# Varying a minibinder against a Chloroflexota response regulator

The target, all or part of a Chloroflexota response regulator transcription factor: MTRVLIVDDDKGATALIETVIVSAGYEPVVVNESAKAMDVAKRINPDLILLDLMMPQPTGFQLCRMFRATPGFKFVPIIIITALDDTDSKLVAFGAGANDYLTKPFHVSDLMEKMKEFLD

The starting design, an 88-residue minibinder: SLSPEGREGLRELKRLFPYLGNDTDLRRAMKSIFERKVSPRIARKLTPRAFFRINRKVRRRFAREGRQPDSDEVFFEALMKEVIRELG

Folding the sequences together gives this model.
């Protein structure tokens, strides 16, 4: 079953995103503590990572770089889902290795389409 | 280990990977990288969707074996073999 890791410390946001992942037919795994994200990712081996940027250390920017520095995770697609909507934040996220960017608030259909681009 | 051409291909893939998706220019660049490693017939079948599907299959194989790949080169070699197997 296709597995999607969500890393976001906002439990309201992860609850919504989890519902969208389930409705798309994928298995969600939620991590609300960024410090646990790498260990969880290695254990579950996700097919896609949904990642918020504004978290206590490690930040989402740092996590993205950590994933890309880890063999086996260099080519796992990462979609950023975050309230940061400025051009500089987007450029830094792509420079850290993100594959796509979705600004909160988002339409469910937009998240569905972005996930399907990597998973279908 | 990878040949010099294989290492060049891996470097190009790493540089381009964040931009892979439905972007036509990135799709063309990805095709160019793989054409140096596979026949033109196989490369024409290697769409971004096929790439991510094959990539996922190879990652699941390593996970089933209880391992992470030791290096990007080990993973890239496995990826290229699977591209040839699936699309050849």
């Amino acid at each position: 079953m296709t597995r999607v890791l969500i890393v976001d410390d906002d439990k309201g946001a992860t609850a919504l995103i989890e519902t969208v992942i389930v409705s798309a037919g994928y298995e969600p795994v939620v991590v609300n503590e960024s410090a646990k994200a790498m260990d969880v990712a290695k254990r579950i081996n996700p097919d896609l990572i949904l990642l918020d940027l504004m978290m206590p250390q490690p930040t989402g920017f740092q996590l993205c770089r950590m994933f890309r520095a880890t063999p086996g995770f260099k080519f796992v697609p990462i979609i950023i889902i975050t309230a940061l909507d400025d051009t500089d934040s987007k450029l830094v996220a792509f420079g850290a290795g993100a594959n796509d960017y979705l600004t909160k608030p988002f339409h469910v259909s937009d998240l569905m389409e972005k996930m399907k681009e990597f998973l279908d | 280990s990878l040949s010099p051409e294989g290492r060049e291909g891996l470097r190009e893939l790493k540089r381009l990977f964040p931009y892979l998706g439905n972007d036509t220019d990135l799709r063309r660049a990805m095709k160019s990288i793989f054409e140096r490693k596979v026949s033109p017939r196989i490369a024409r079948k290697l769409t971004p969707r096929a790439f991510f599907r094959i990539n996922r299959k190879v990652r699941r194989r390593f996970a089933r074996e209880g391992r992470q790949p030791d290096s990007d080169e080990v993973f890239f070699e496995a990826l290229m073999k699977e591209v040839i197997r699936e699309l050849g």

The site consists largely of target loops, around N45 to D47 and P71 to P77, together with the helical residues F118 and L119. The binder lays helix 4 across this surface, while helices 1 and 5 meet target K74 and F75.

Every structure and outcome here is a computational prediction, untested by experiment. Each design is made from, and compared with, the best so far, called the parent.

## 1. P18I and R56I

Swapped into the parent, P18I and R56I are predicted to impair binding severely. In the parent, P18 in helix 1 only grazes the target, while R56 in helix 4 rests against target D47 and L119 and hydrogen-bonds to the backbone of F118 and L119. The variant cannot be placed reliably, and neither substitution can be blamed alone.

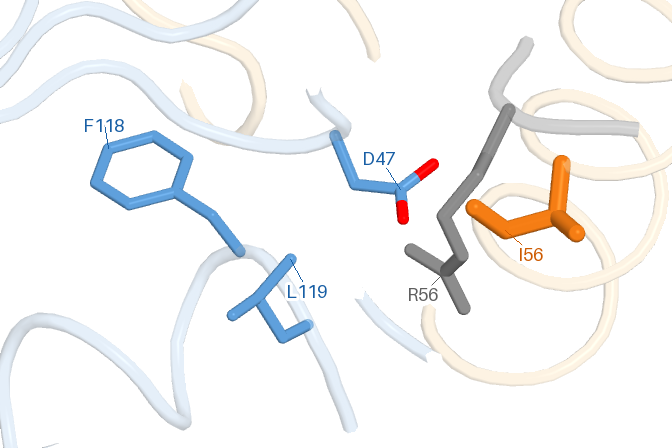
R56I on the parent's pose, with the old side chain gray, the new one orange, and target D47, F118 and L119 blue. Only one of the repeated predictions is pictured each time, with dashes for its possible hydrogen bonds; some don't hold up in repeat predictions, and the text doesn't count them.

## 2. R56M

With R56M in place, predicted binding is far weaker than the parent's, and no dependable pose emerges. Methionine keeps a long, flexible side chain but cannot donate arginine's hydrogen bonds or complement target D47, which suggests that the charged tip matters here.

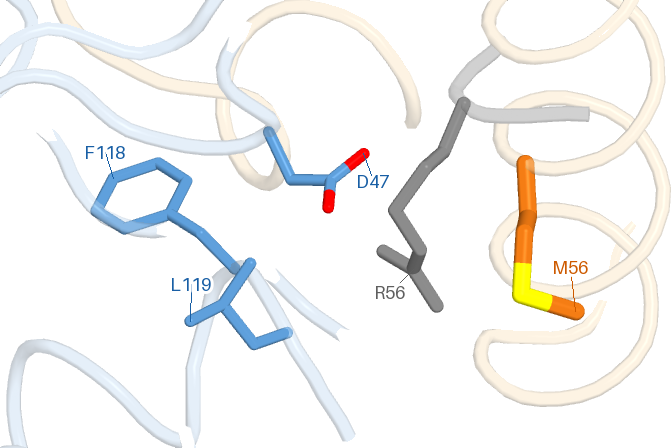
R56M on the parent's pose, beside target D47, F118 and L119.

## 3. F17K and R59Y

Given F17K and R59Y, binding is expected to be greatly diminished. The parent's F17 lies against target R68 and F75, while its R59, in helix 4, hydrogen-bonds to target N45 and the backbone of P46 and G72. The new pose is uncertain; lost aromatic packing, an ill-fitting tyrosine or both could be responsible.

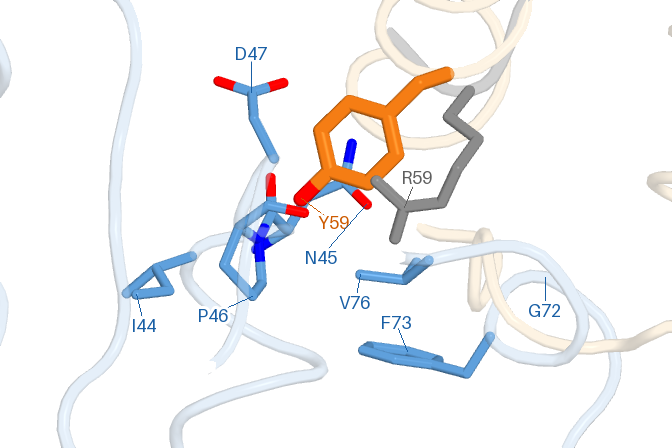
R59Y on the parent's pose, among target N45, P46, G72 and V76.

## 4. R59M

The computed effect of R59M is roughly neutral for binding, so the parent stays. Methionine gives up arginine's hydrogen bonds but still touches target V76 and nestles against G72 and F73. This packing, with new contacts elsewhere such as binder F51 on target F75, may offset the loss.

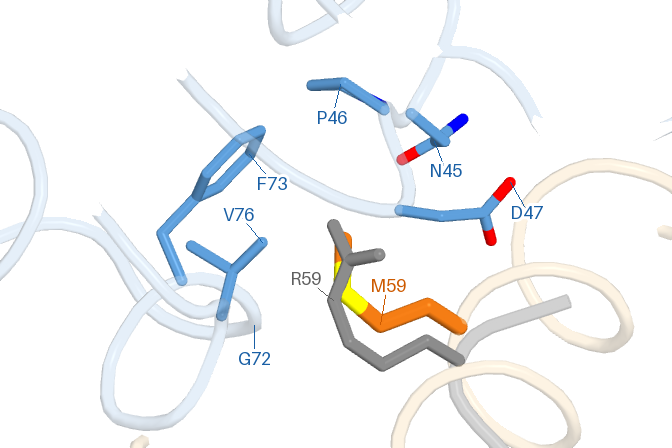
R59M with target N45, G72, F73 and V76.

## 5. R56I and R59Y

The predicted outcome of R56I with R59Y is a large loss of binding. Both helix 4 arginines that hydrogen-bond to the target backbone are gone, and the binder finds no convincing placement. Design 2 suggests that losing R56 could suffice, so tyrosine's own effect remains unknown.

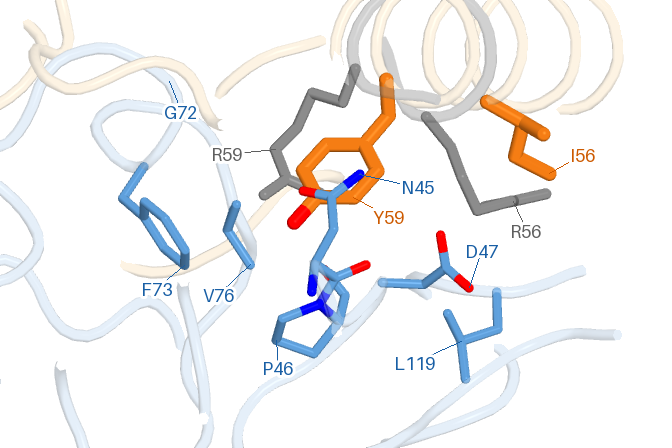
R56I and R59Y on the parent's pose, near target N45, D47, G72 and L119.

## 6. R49Y

Carrying R49Y, the modelled complex appears far less stable than the parent's. R49, in helix 4, lies against target D120, whereas the tyrosine variant has no trustworthy pose. Positive charge may suit this acidic edge, though that modest contact hardly explains so large an effect.

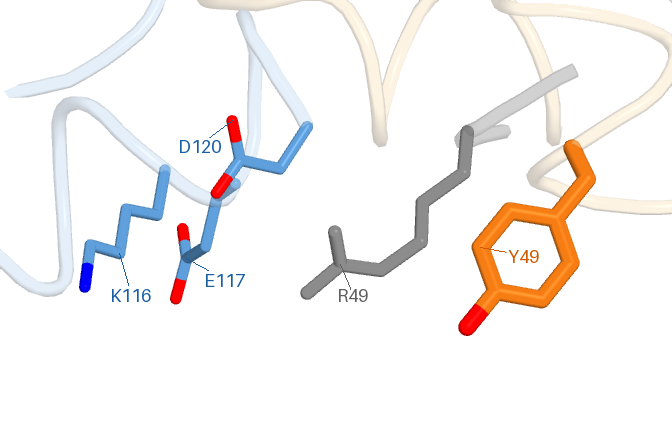
R49Y on the parent's pose, near target K116, E117 and D120.

## 7. D23G

Introduced into the parent, D23G boosts predicted binding greatly and is carried forward. The aspartate in helix 2 makes no lasting target contact, and glycine only brushes target K74, F75 and N99. The binder shifts, however: its F17 now meets target K74, its L20 backbone hydrogen-bonds to that lysine, and its N22 bonds to the backbone of target G97. Removing a charged side chain probably lets the neighbours settle against the target.

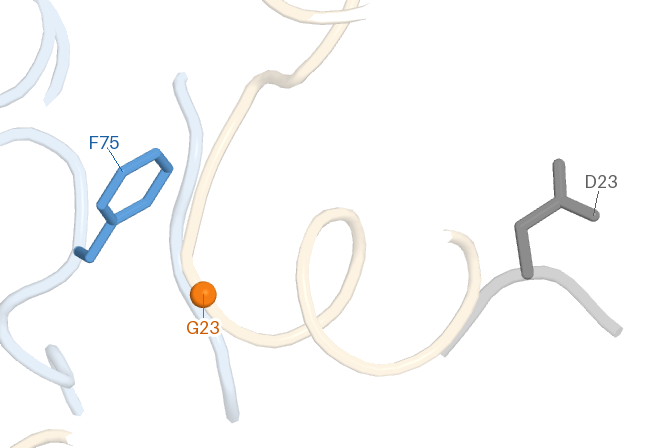
D23G beside target F75, with the old binder laid onto the new pose.

## 8. L20V and R49H

With L20V and R49H in place, computed binding is weaker than the parent's. Binder V20, in a loop, keeps the backbone hydrogen bond to target K74 and adds contact with target F75. Binder R49, which in this parent forms a salt bridge with target E117, gives way to a histidine touching target D120. The lost bridge is a plausible cause, but the substitutions are not tested separately.

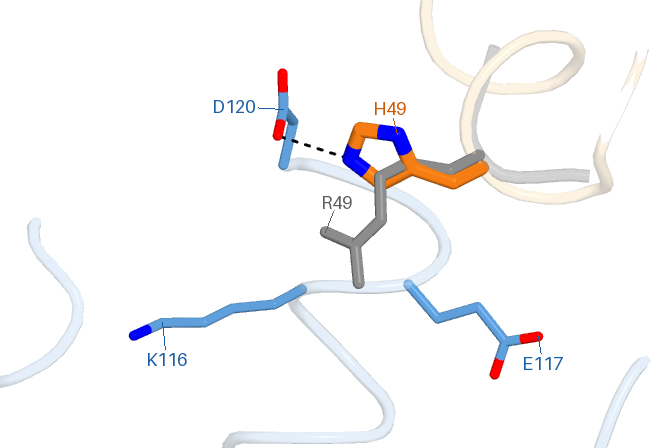
R49H with target K116, E117 and D120.

## 9. G23I

Given G23I, expected binding is diminished. Isoleucine reaches target F75 and P77 more fully than glycine, but binder N55 loses its hydrogen bond to the target F75 backbone, and the binder's own F75 loses contact with that residue. Added local packing seems to cost useful contacts elsewhere.

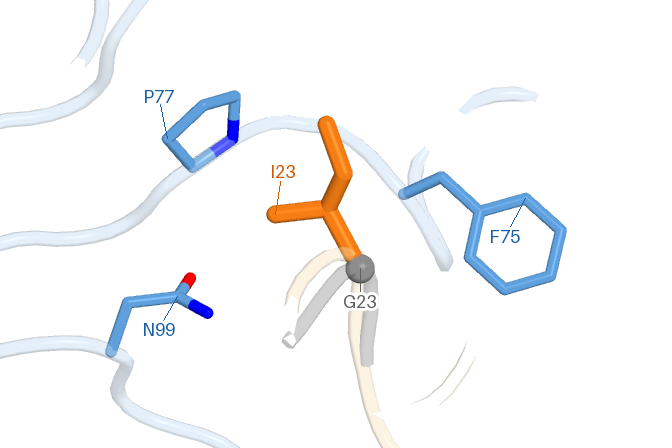
G23I with target F75, P77 and N99.

## 10. L26W and R56Y

The predicted effect of L26W with R56Y is strongly unfavorable for binding. The parent's L26, in helix 2, sits against target F75, and the variant yields no reliable pose. Tryptophan may crowd that spot, but losing the hydrogen bonds of binder R56 could account for the result by itself.

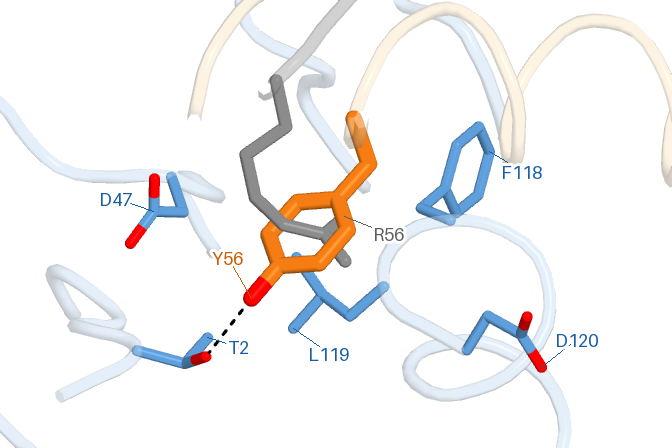
R56Y with target D47, F118 and L119.

## 11. R60D

The outcome of R60D is a loss of predicted binding. R60, in helix 4, hydrogen-bonds to target T2 and forms a salt bridge with target D47. Aspartate instead puts a negative charge beside D47, probably turning attraction into repulsion.

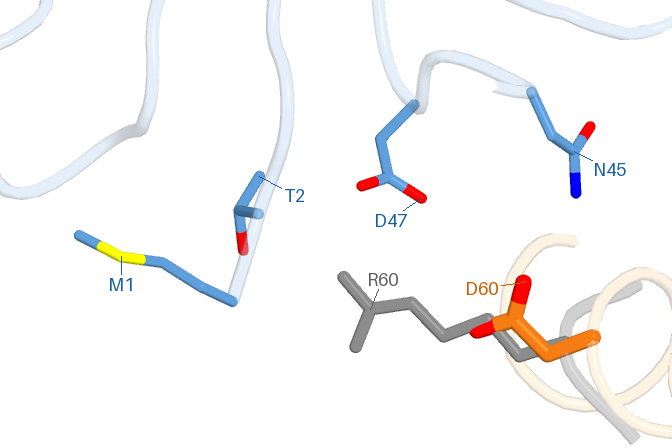
R60D with target T2, N45 and D47.

## 12. F52V

Carrying F52V, the complex is modelled as much less stable than the parent's. The ring of F52, in helix 4, lies against target P77 and F118. Valine is also hydrophobic but likely too short to span this patch, although the variant's pose is too uncertain to confirm that.

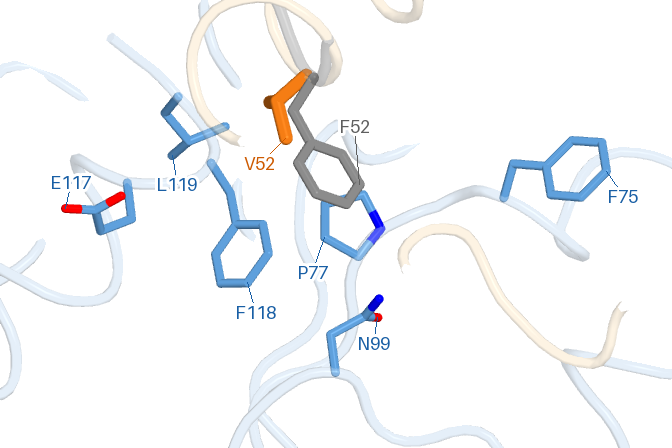
F52V on the parent's pose, near target F75, P77 and F118.

## 13. F52H

Swapped into the parent, F52H impairs predicted binding. Histidine keeps the contact with target F118 but loses P77. The penalty is milder than valine's, suggesting that a flat ring does part of the job, while the larger, nonpolar phenylalanine fits best.

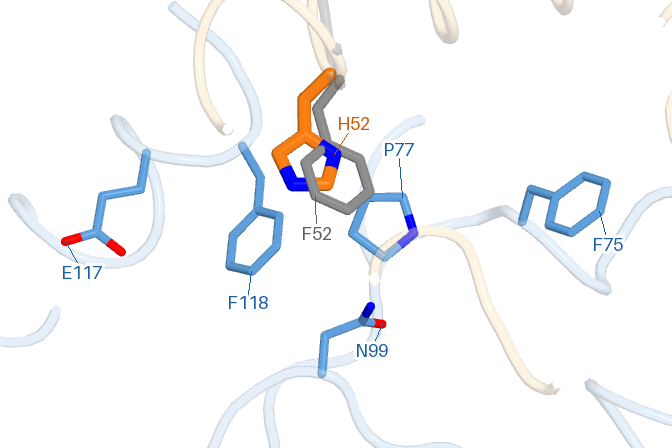
F52H with target F75, P77 and F118.

## 14. L26E and N55S

With L26E and N55S in place, modelled binding is far weaker than the parent's. Glutamate abandons leucine's packing against target F75, and the shorter serine loses asparagine's hydrogen bond to that residue's backbone. The pose shifts, and binder L20 and N22 lose their hydrogen bonds too. Either substitution could loosen the hold on this target loop.

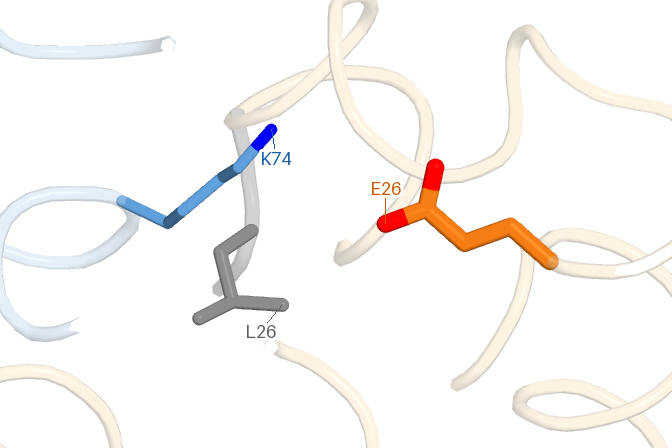
L26E near target K74, with the old binder laid onto the new pose.

## 15. G23F

Given G23F, binding is expected to fall sharply. Where glycine just skims target K74, F75 and N99, phenylalanine leaves the binder without a credible placement. Together with the isoleucine result, this suggests there is little room at binder position 23.

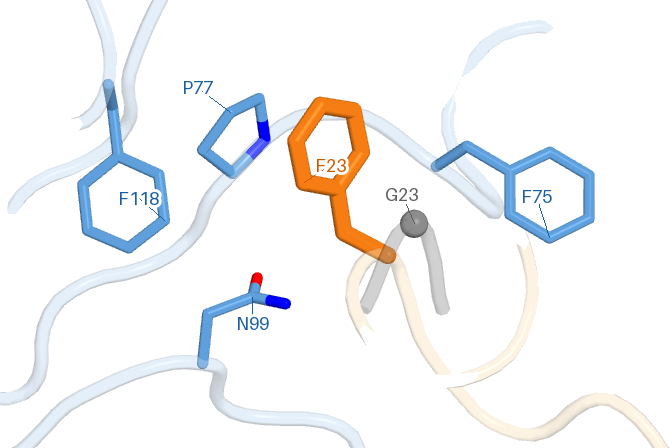
G23F with target F75, P77, N99 and F118.

## 16. P69G

The computed effect of P69G is favorable for binding, and this design becomes the parent. Proline, in a binder loop, rests on target G72, while glycine only grazes target P71. Nearby, binder Q68 gains a hydrogen bond to target N45, and binder R59 regains its bond to the target P46 backbone. A more flexible loop may let these residues align better.

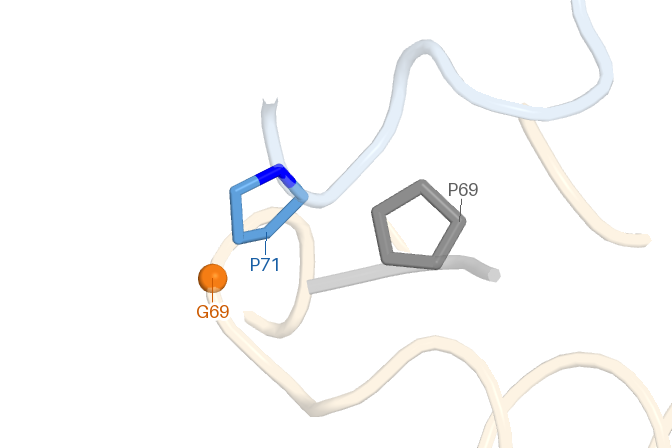
P69G near target P71, with the old binder laid onto the new pose.

## 17. G21R and G23S

The outcome of G21R with G23S is a predicted gain in binding, and both are kept. The parent's glycines make only glancing contact. Binder R21, in a loop, now forms a backbone hydrogen bond to target R68. Binder S23 fits against target F75 and hydrogen-bonds to its backbone and to target N99. Serine seems small enough for this tight spot, but the credit belongs to the pair.

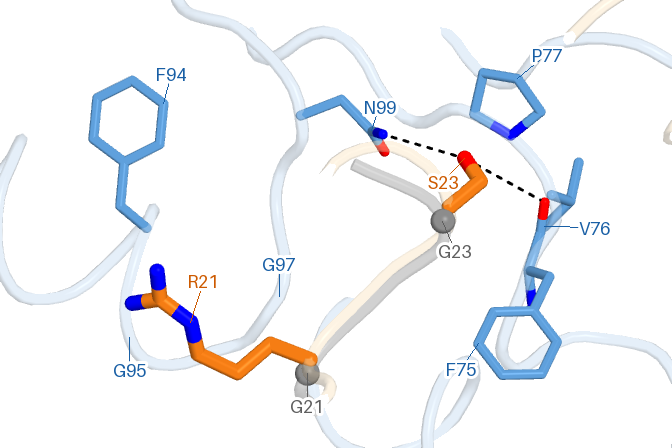
G21R and G23S with target F75, F94, G97 and N99.

## What the target wants from a binder

Design 17 is the best overall, carrying G21R, D23S and P69G relative to the start, with far better predicted binding. Its sequence is: SLSPEGREGLRELKRLFPYLRNSTDLRRAMKSIFERKVSPRIARKLTPRAFFRINRKVRRRFAREGRQGDSDEVFFEALMKEVIRELG

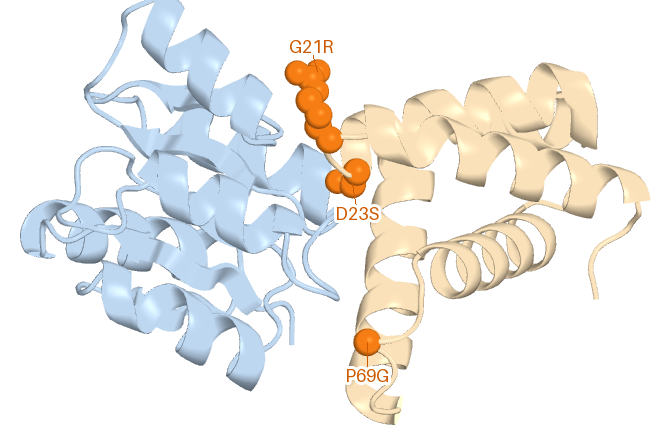
The whole final complex, with the target pale blue, the binder pale orange, and side chains that differ from the start as orange spheres.

The predictions favor a hydrophobic collar around target F75, supplied by binder F17, L26, F75 and F76, with binder N55 bonding to its backbone. Along helix 4, they favor phenylalanine at 52 against target F118, arginine at 56 to reach the target backbone, and arginine at 60 opposite target D47. Binder position 59 accepts arginine or methionine. Arginine also fares best at 49, although the final contacts do not explain why.

They also favor a small, uncharged residue at binder position 23, within a stretch from 20 to 24 that hydrogen-bonds to the target, and a flexible glycine at 69. The changes to avoid, on these predictions, are bulk at 23, negative charge at 23 or 60, a smaller or more polar side chain at 52, and loss of the arginine at 56.